# Fitting a minibinder to a single-stranded DNA-binding protein

The starting design is a helical minibinder of 92 residues, set against a target called Single-stranded DNA-binding protein, mitochondrial-like Protein. All structures and binding outcomes here come from computation, and none has been measured.

Target sequence: MALFKSSTLSSILRCTKNVKILRPASSTTTDQEPSRVEKSINSVQLLGRVGADPQKKGSEEHPIAVFSLATHTNYRYESGQFMQRTEWHRVICFKPGLRETILNYLKKGQRVHVTGRITYGEITGEDGKPKSTTAIAADDVIFFQSSPQ

Starting binder: SEQRRLIRRFLRELDEVAEKYSEVSLEEVVQGMNLYFGGEGEFESYAEARAYFEGLEDLELSEEVIRRFEREFKDFLEYIHAYLEYKRELRQ

Co-folded model of the target and the binder:
């Protein structure tokens, strides 16, 4: 199935929320209207390569797609030595259409552009203590055609 | 109307998902919704989100948009299911 584009629900939500937000406290800030909670942005853009074929996880009824994505940075140390640092990002796809596309077509080594947001969870670490995990909840993944090399 | 029937069915199914995953928390349900909608759809509570969807009954929507809603509600509910299953499995 083709990737889902921005949804009608999202468009309507954006319009109705913006009208609500854009109706500033018209000097009738109600008693105890808390100071406006400061807005935040959680937005991630990654361009990199897939580390291994994506895995289907979750339940049979409600699966997810999971893959790792590598990005690189380069350092020049004071010695003049160049080093490349690779960082691995866990990407999770909950979106049904995108999930199926990832599972069916995305392969190790392919170059992808991922947009999404960071999400956190807790798992039990090896020592039995809670350990925080991070992942990118993918909103969109654009596949680039791999050529040899 | 068809619009109202669709939205009321969706609200019923949303409540059922929230109840099915009650052990995870209503806060995680809201987080999953916010992940689906991105930064433009930040809800602070389940009641706020639910009120938003109820309000869709009052919009003047074309037949084309109403047909899209059926598919989009289904995709949204599947997203929330998958997200909450993931969170439940993290808790083991």
């Amino acid at each position: 199935m083709a990737l889902f584009k921005s949804s009608t629900l999202s468009s309507i939500l954006r319009c109705t929320k913006n009208v609500k937000i854009l109706r500033p406290a018209s000097s009738t800030t109600t008693d105890q209207e808390p100071s406006r909670v400061e807005k935040s942005i959680n937005s991630v853009q990654l361009l990199g390569r897939v580390g291994a074929d994506p895995q289907k996880k979750g339940s049979e009824e409600h699966p997810i797609a999971v893959f790792s994505l590598a990005t690189h940075t380069n350092y020049r140390y004071e010695s003049g030595q160049f080093m490349q640092r690779t960082e691995w990002h866990r990407v999770i796809c909950f979106k049904p259409g995108l999930r199926e596309t990832i599972l069916n077509y995305l392969k190790k080594g392919q170059r992808v552009h991922v947009t999404g947001r960071i999400t956190y969870g807790e798992i039990t670490g090896e020592d039995g203590k809670p350990k925080s995990t991070t992942a990118i909840a993918a909103d969109d993944v654009i596949f680039f055609q791999s050529s040899p090399q | 109307s068809e619009q109202r029937r669709l939205i009321r069915r969706f609200l019923r199914e949303l409540d059922e998902v929230a109840e099915k995953y009650s052990e995870v928390s209503l806060e995680e349900v809201v987080q999953g919704m916010n992940l689906y909608f991105g930064g433009e759809g930040e809800f602070e509570s389940y009641a706020e989100a639910r009120a938003y969807f109820e309000g869709l009954e009052d919009l003047e929507l074309s037949e084309e948009v109403i047909r899209r809603f059926e598919r989009e509600f289904k995709d949204f509910l599947e997203y929330i299911h998958a997200y909450l299953e993931y969170k439940r499995e993290l808790r083991q």

The binder spans two surfaces. Its Phe37, Phe43, Tyr52, Phe69 and Phe73 gather around the target's N-terminal helix, which presents Leu9, Ile12 and Leu13. The later turns of binder helix 4 cross the target's strands and loops, around His62 and Phe94.

## The aromatic patch on helix 4

The first candidate is Gly39Glu + Tyr86Met. Binder Gly39 lies in a loop and only grazes target Arg117, while Tyr86, on helix 4, rests against the target's Ile64, Ile92 and Phe94.

Predicted binding is far weaker, and the pair is dropped. The binder cannot be placed reliably, so there are no new contacts to interpret. Methionine may cover the hydrophobic patch less well than a ring, or the loop may need glycine's flexibility.

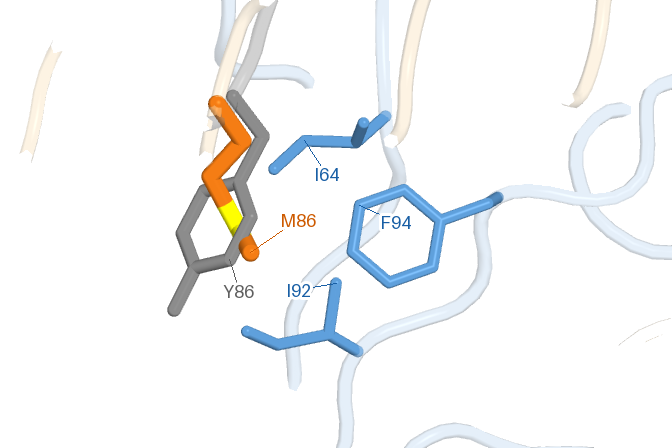
Tyr86Met beside target Ile64, Ile92 and Phe94, with the old side chain in gray, the new one in orange and target residues in blue. Only one of the repeated predictions is pictured each time, with dashes for its possible hydrogen bonds; the discussion ignores those that don't recur across predictions.

## Helix 3 and the target's N-terminal helix

Tyr52Ala removes a helix 3 side chain that lies against target Leu13 and hydrogen-bonds to the backbone of Leu9 and Leu13.

The mutation is predicted to be harmless, but with no gain it is not kept. Ala52 touches target Lys17 and makes a backbone hydrogen bond to Thr16. The binder's Phe53 and Leu56 now cover target Leu13, which may make up for the missing ring.

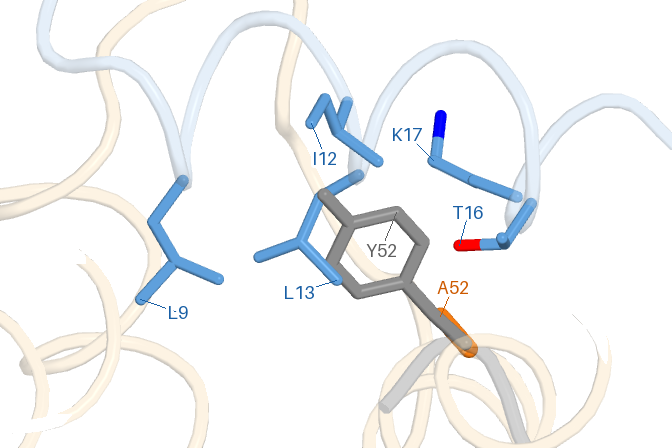
Tyr52Ala with target Leu9, Ile12, Leu13, Thr16 and Lys17.

One turn along, Leu56Tyr enlarges a binder residue that just brushes the target's Leu9 and Ile12.

Predicted binding is about the same, and leucine stays. The tyrosine makes only glancing contact with target Leu22, and a few contacts elsewhere lapse. The extra bulk seems to find nothing to fill.

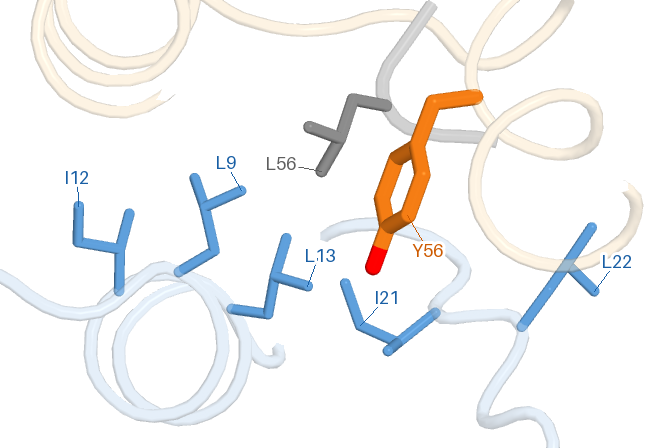
Leu56Tyr with target Leu9, Ile12, Leu13, Ile21 and Leu22.

## Across the strands and their loops

Leu35Lys + Leu90Ile changes two residues facing the target's strands. Leu35, on binder helix 2, sits against target Arg117 and Ala137, with a backbone hydrogen bond to the arginine. Leu90, near the end of helix 4, touches target Ile123.

This candidate is predicted to bind about as well as the start, which remains the best design so far. The binder shifts, and Lys35 forms a salt bridge with target Asp139. Ile90 meets target Gly121 and Ile123, and its backbone hydrogen-bonds to that of Glu122. Losses along the target's N-terminal helix may offset these gains.

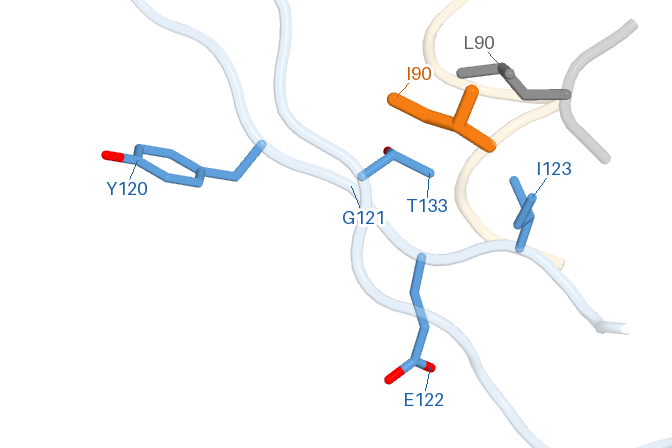
Leu90Ile beside target Tyr120, Gly121, Glu122 and Ile123.

Both mutations in Phe69Trp + Tyr79Arg fall on helix 4. Phe69 nestles against the target's Thr8, Leu9 and Ile12, and Tyr79 against its Phe94 and Lys95.

The pair is predicted to be very harmful and is discarded. Trp69 keeps target Leu9 and Ile12 but loses Thr8. Arg79 retains the tyrosine's partners and adds a salt bridge to target Asp139, but it also puts a positive charge close to Lys95. That repulsion could be responsible, as could the bulk of tryptophan, and this candidate cannot separate them.

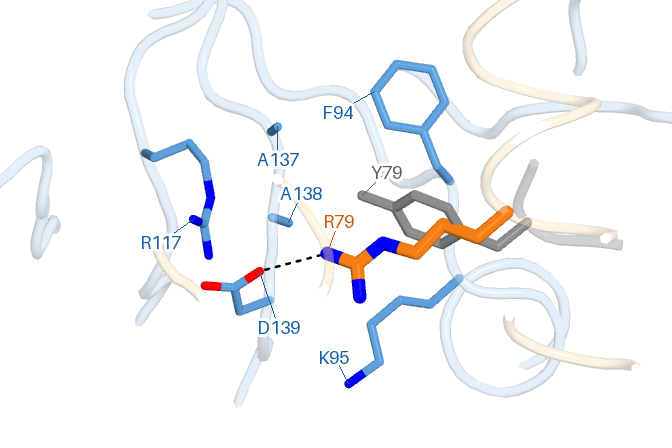
Tyr79Arg among target Phe94, Lys95, Arg117 and Asp139.

Tyr86Trp offers a larger ring to the patch the tyrosine occupies, formed by target Ile64, Ile92 and Phe94.

Predicted binding holds level, so tyrosine is retained. Tryptophan keeps the same partners and also reaches target Thr119. The patch appears to accept either aromatic residue, which fits the idea that a ring matters here without proving that methionine caused the earlier drop.

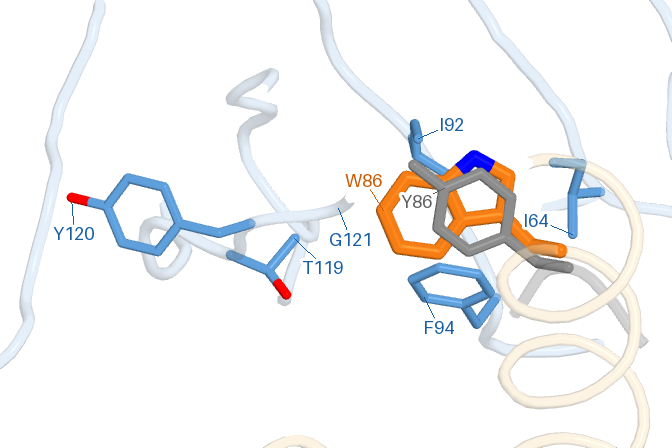
Tyr86Trp with target Ile64, Ile92, Phe94 and Thr119.

His81Phe replaces a helix 4 histidine that both leans on target His62 and hydrogen-bonds to it.

There is little change in predicted binding, and the mutation is set aside. Phenylalanine still lies against His62 but cannot make the hydrogen bond. That bond probably adds little, as is common where water can compete for the same groups.

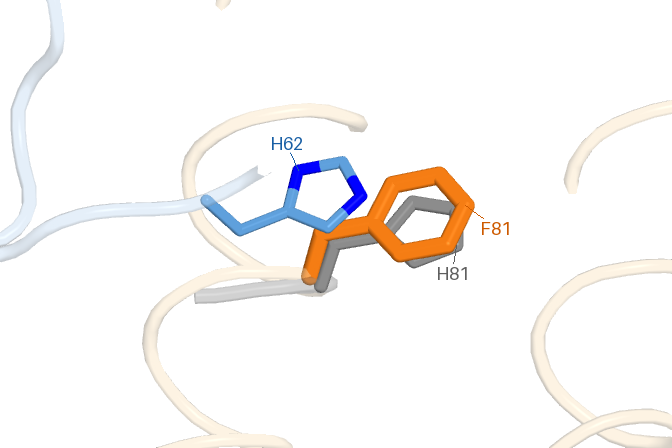
His81Phe next to target His62.

## The margins of helices 2 and 3

Gln31Glu puts a negative charge on binder helix 2, where the glutamine has no lasting contact with the target.

This candidate is predicted to bind better and becomes the best design so far. Glu31 has no steady partner either. Elsewhere, binder Glu78 settles against target His62 and Arg99, while binder Tyr86 loses touch with target Ile64. The contacts do not explain the gain, though longer-range attraction to the target's basic residues is one possibility.

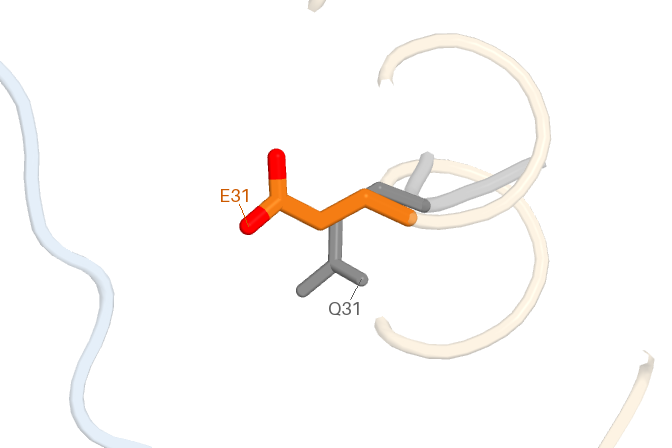
Gln31Glu, with no target residue near enough to be drawn.

With Glu31 in place, Leu56Ile reshapes the helix 3 residue that skims target Leu9 and Ile12.

The swap is predicted to be neutral and is not carried forward. Ile56 makes fuller contact with target Ile12, but binder Tyr52 lets go of target Leu13. Since leucine, tyrosine and isoleucine fare alike, position 56 looks tolerant.

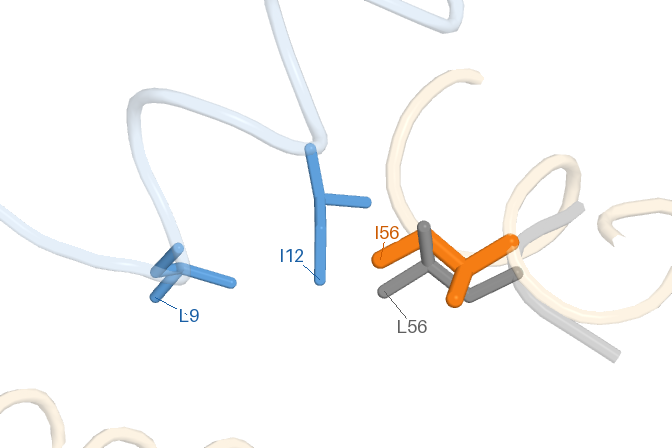
Leu56Ile beside target Leu9 and Ile12.

## Polar contacts along helix 4

Next comes Leu35Ile + Glu72Tyr. Binder Leu35 touches target Arg117 and Ala137. Binder Glu72 lies against target Ser7, Thr8 and Leu9, hydrogen-bonding to the Thr8 side chain and to the backbone of Thr8 and Leu9.

Predicted binding is much weaker, and neither mutation is kept. The binder shifts, leaving Ile35 with only target Arg117 and Tyr72 with only target Leu9, without the hydrogen bonds. A carboxylate suits the exposed backbone NH groups at the start of a helix, so losing this cap is a plausible cause. The branched isoleucine may also contribute.

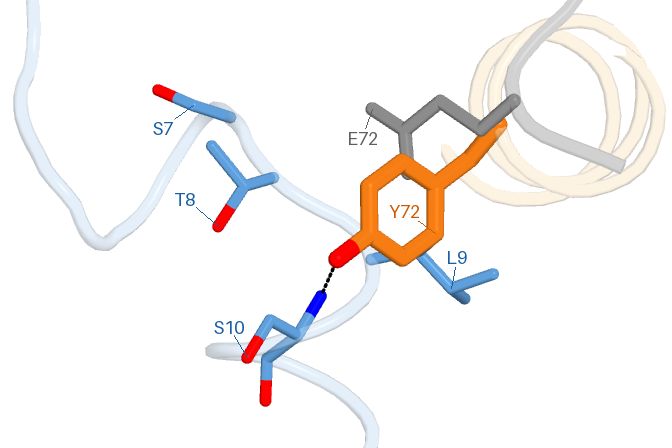
Glu72Tyr with target Ser7, Thr8, Leu9 and Ser10.

Glu85Asp shortens a helix 4 side chain that hydrogen-bonds to target Ser59 and rests on His62.

The candidate is predicted to bind worse, so glutamate stays. Aspartate keeps both interactions, leaving no local explanation. Farther off, binder Glu72 loses its contact with target Ser7 and its bond to the Thr8 side chain. Perhaps the shorter reach, or aspartate's poorer fit in helices, unsettles helix 4.

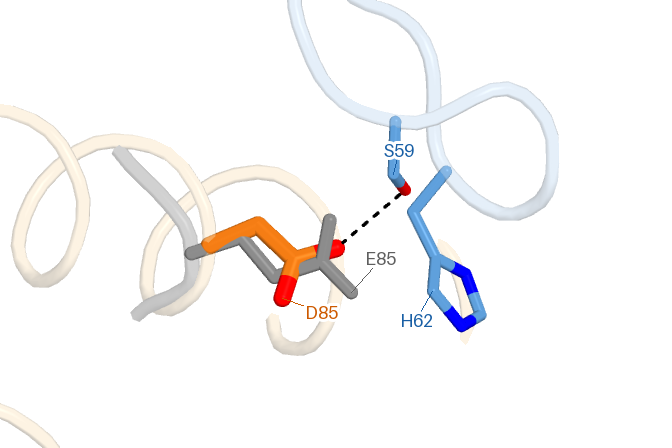
Glu85Asp beside target Ser59 and His62.

## The rim around helix 3

Glu44Arg reverses a charge in the binder loop before helix 3, where the glutamate scarcely reaches target Val37.

Predicted binding is essentially unchanged, and the mutation is left behind. Arg44 does form a salt bridge with target Glu33, but the cost of shedding water and fixing flexible side chains may cancel the benefit.

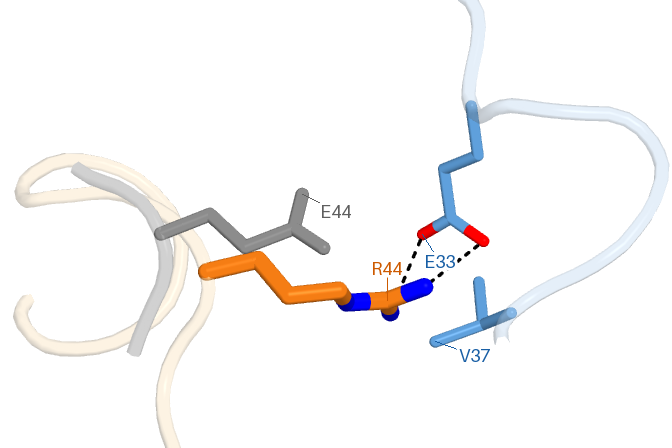
Glu44Arg with target Glu33 and Val37.

Gly55Ala adds a methyl group to helix 3, at a position with no persistent target contact.

This is predicted to make no real difference, so glycine remains. Ala55 touches target Thr16. The binder's Phe43 and Tyr52 trade target Leu13 for Lys17, while its Phe53 takes up Leu13, in what looks like an even exchange.

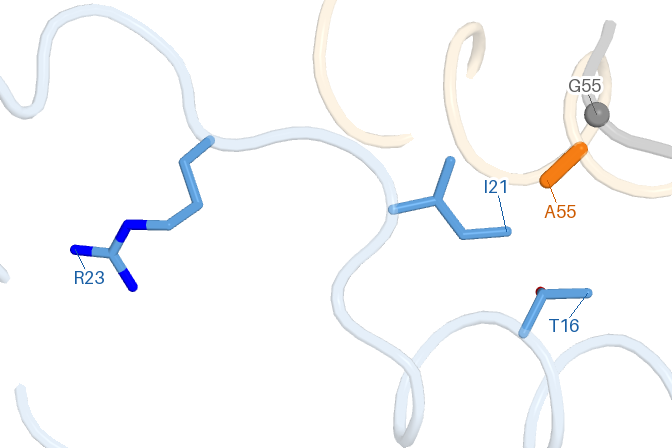
Gly55Ala with target Thr16, Ile21 and Arg23.

## Around target Phe94 and Leu13

Tyr79Thr puts a small, uncharged residue in place of the helix 4 ring that lies against target Phe94 and Lys95.

Predicted binding is stronger, and Thr79 joins Glu31 in the best design so far. Threonine touches only Phe94, but binder Leu35 now reaches that residue too. Binder Asp75 also meets target Pro96, and binder Tyr36 meets target Leu9. A smaller side chain may let its neighbors settle closer, which the long, positive arginine tried earlier would be unlikely to allow.

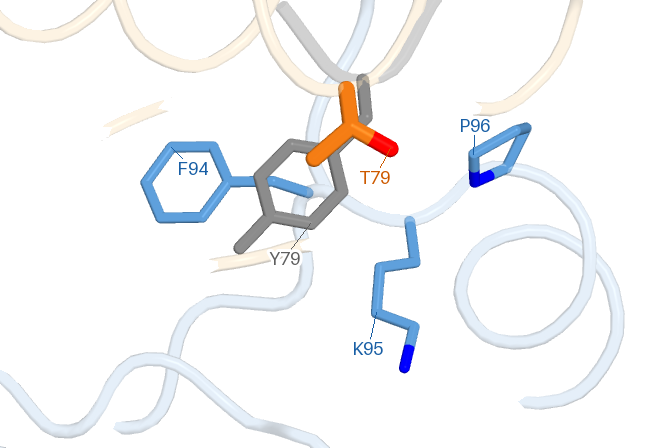
Tyr79Thr beside target Phe94, Lys95 and Pro96.

Gly41Val + Tyr83Phe changes a binder loop glycine in faint contact with target Leu13, along with a helix 4 tyrosine that rests on target Phe94.

Together they are predicted to be helpful, and both are kept. Val41 fits against the target's Ser10, Leu13 and Arg14, while Phe83 stays on Phe94. Binder Glu31 also gains a hydrogen bond to target Thr119. Valine's added packing is an appealing explanation, but removing a hydroxyl beside a hydrophobic surface could help too, and neither mutation is tested alone.

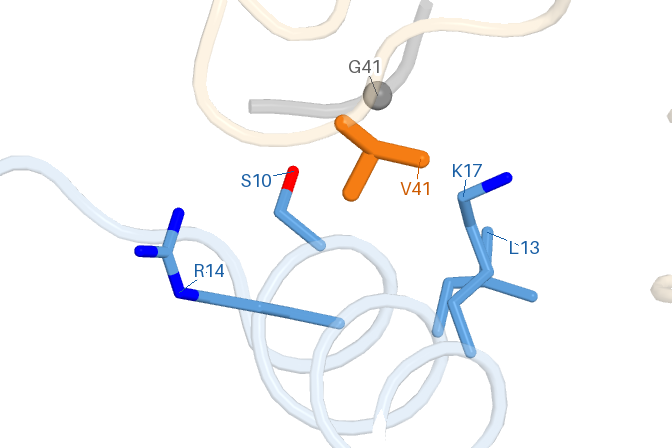
Gly41Val with target Ser10, Leu13, Arg14 and Lys17.

## The interface as a whole

The best design overall carries Gln31Glu + Gly41Val + Tyr79Thr + Tyr83Phe. It is predicted to bind far better than the start, and its interface is modelled with confidence.

Final binder: SEQRRLIRRFLRELDEVAEKYSEVSLEEVVEGMNLYFGGEVEFESYAEARAYFEGLEDLELSEEVIRRFEREFKDFLETIHAFLEYKRELRQ

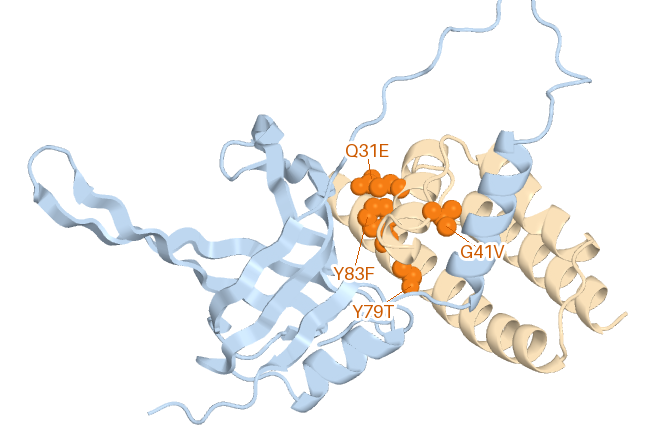
The final complex, with the target in pale blue, the binder in pale orange and side chains that differ from the start as orange spheres.

The predictions favor hydrophobic cover on two target surfaces. Binder Phe37, Val41, Phe53, Phe69 and Phe73 surround the target's N-terminal helix, with Glu72 capping its start and Glu48 pairing with target Lys17. Around target Phe94, the favored binder combines Leu35, small residues at 79 and 82, and aromatic rings at 83 and 86. Glutamate is preferred to glutamine at 31 and to aspartate at 85, while Glu78 pairs with target Arg99.

Binder positions 44, 52, 55, 56 and 81 accept the substitutions tried with no predicted gain. The changes to avoid are Glu85Asp and the pairs Gly39Glu + Tyr86Met, Phe69Trp + Tyr79Arg and Leu35Ile + Glu72Tyr. Blame within each pair is uncertain, but a cautious reading of the predictions is to keep a ring at 86, keep the carboxylate at 72, and keep positive charge away from target Lys95.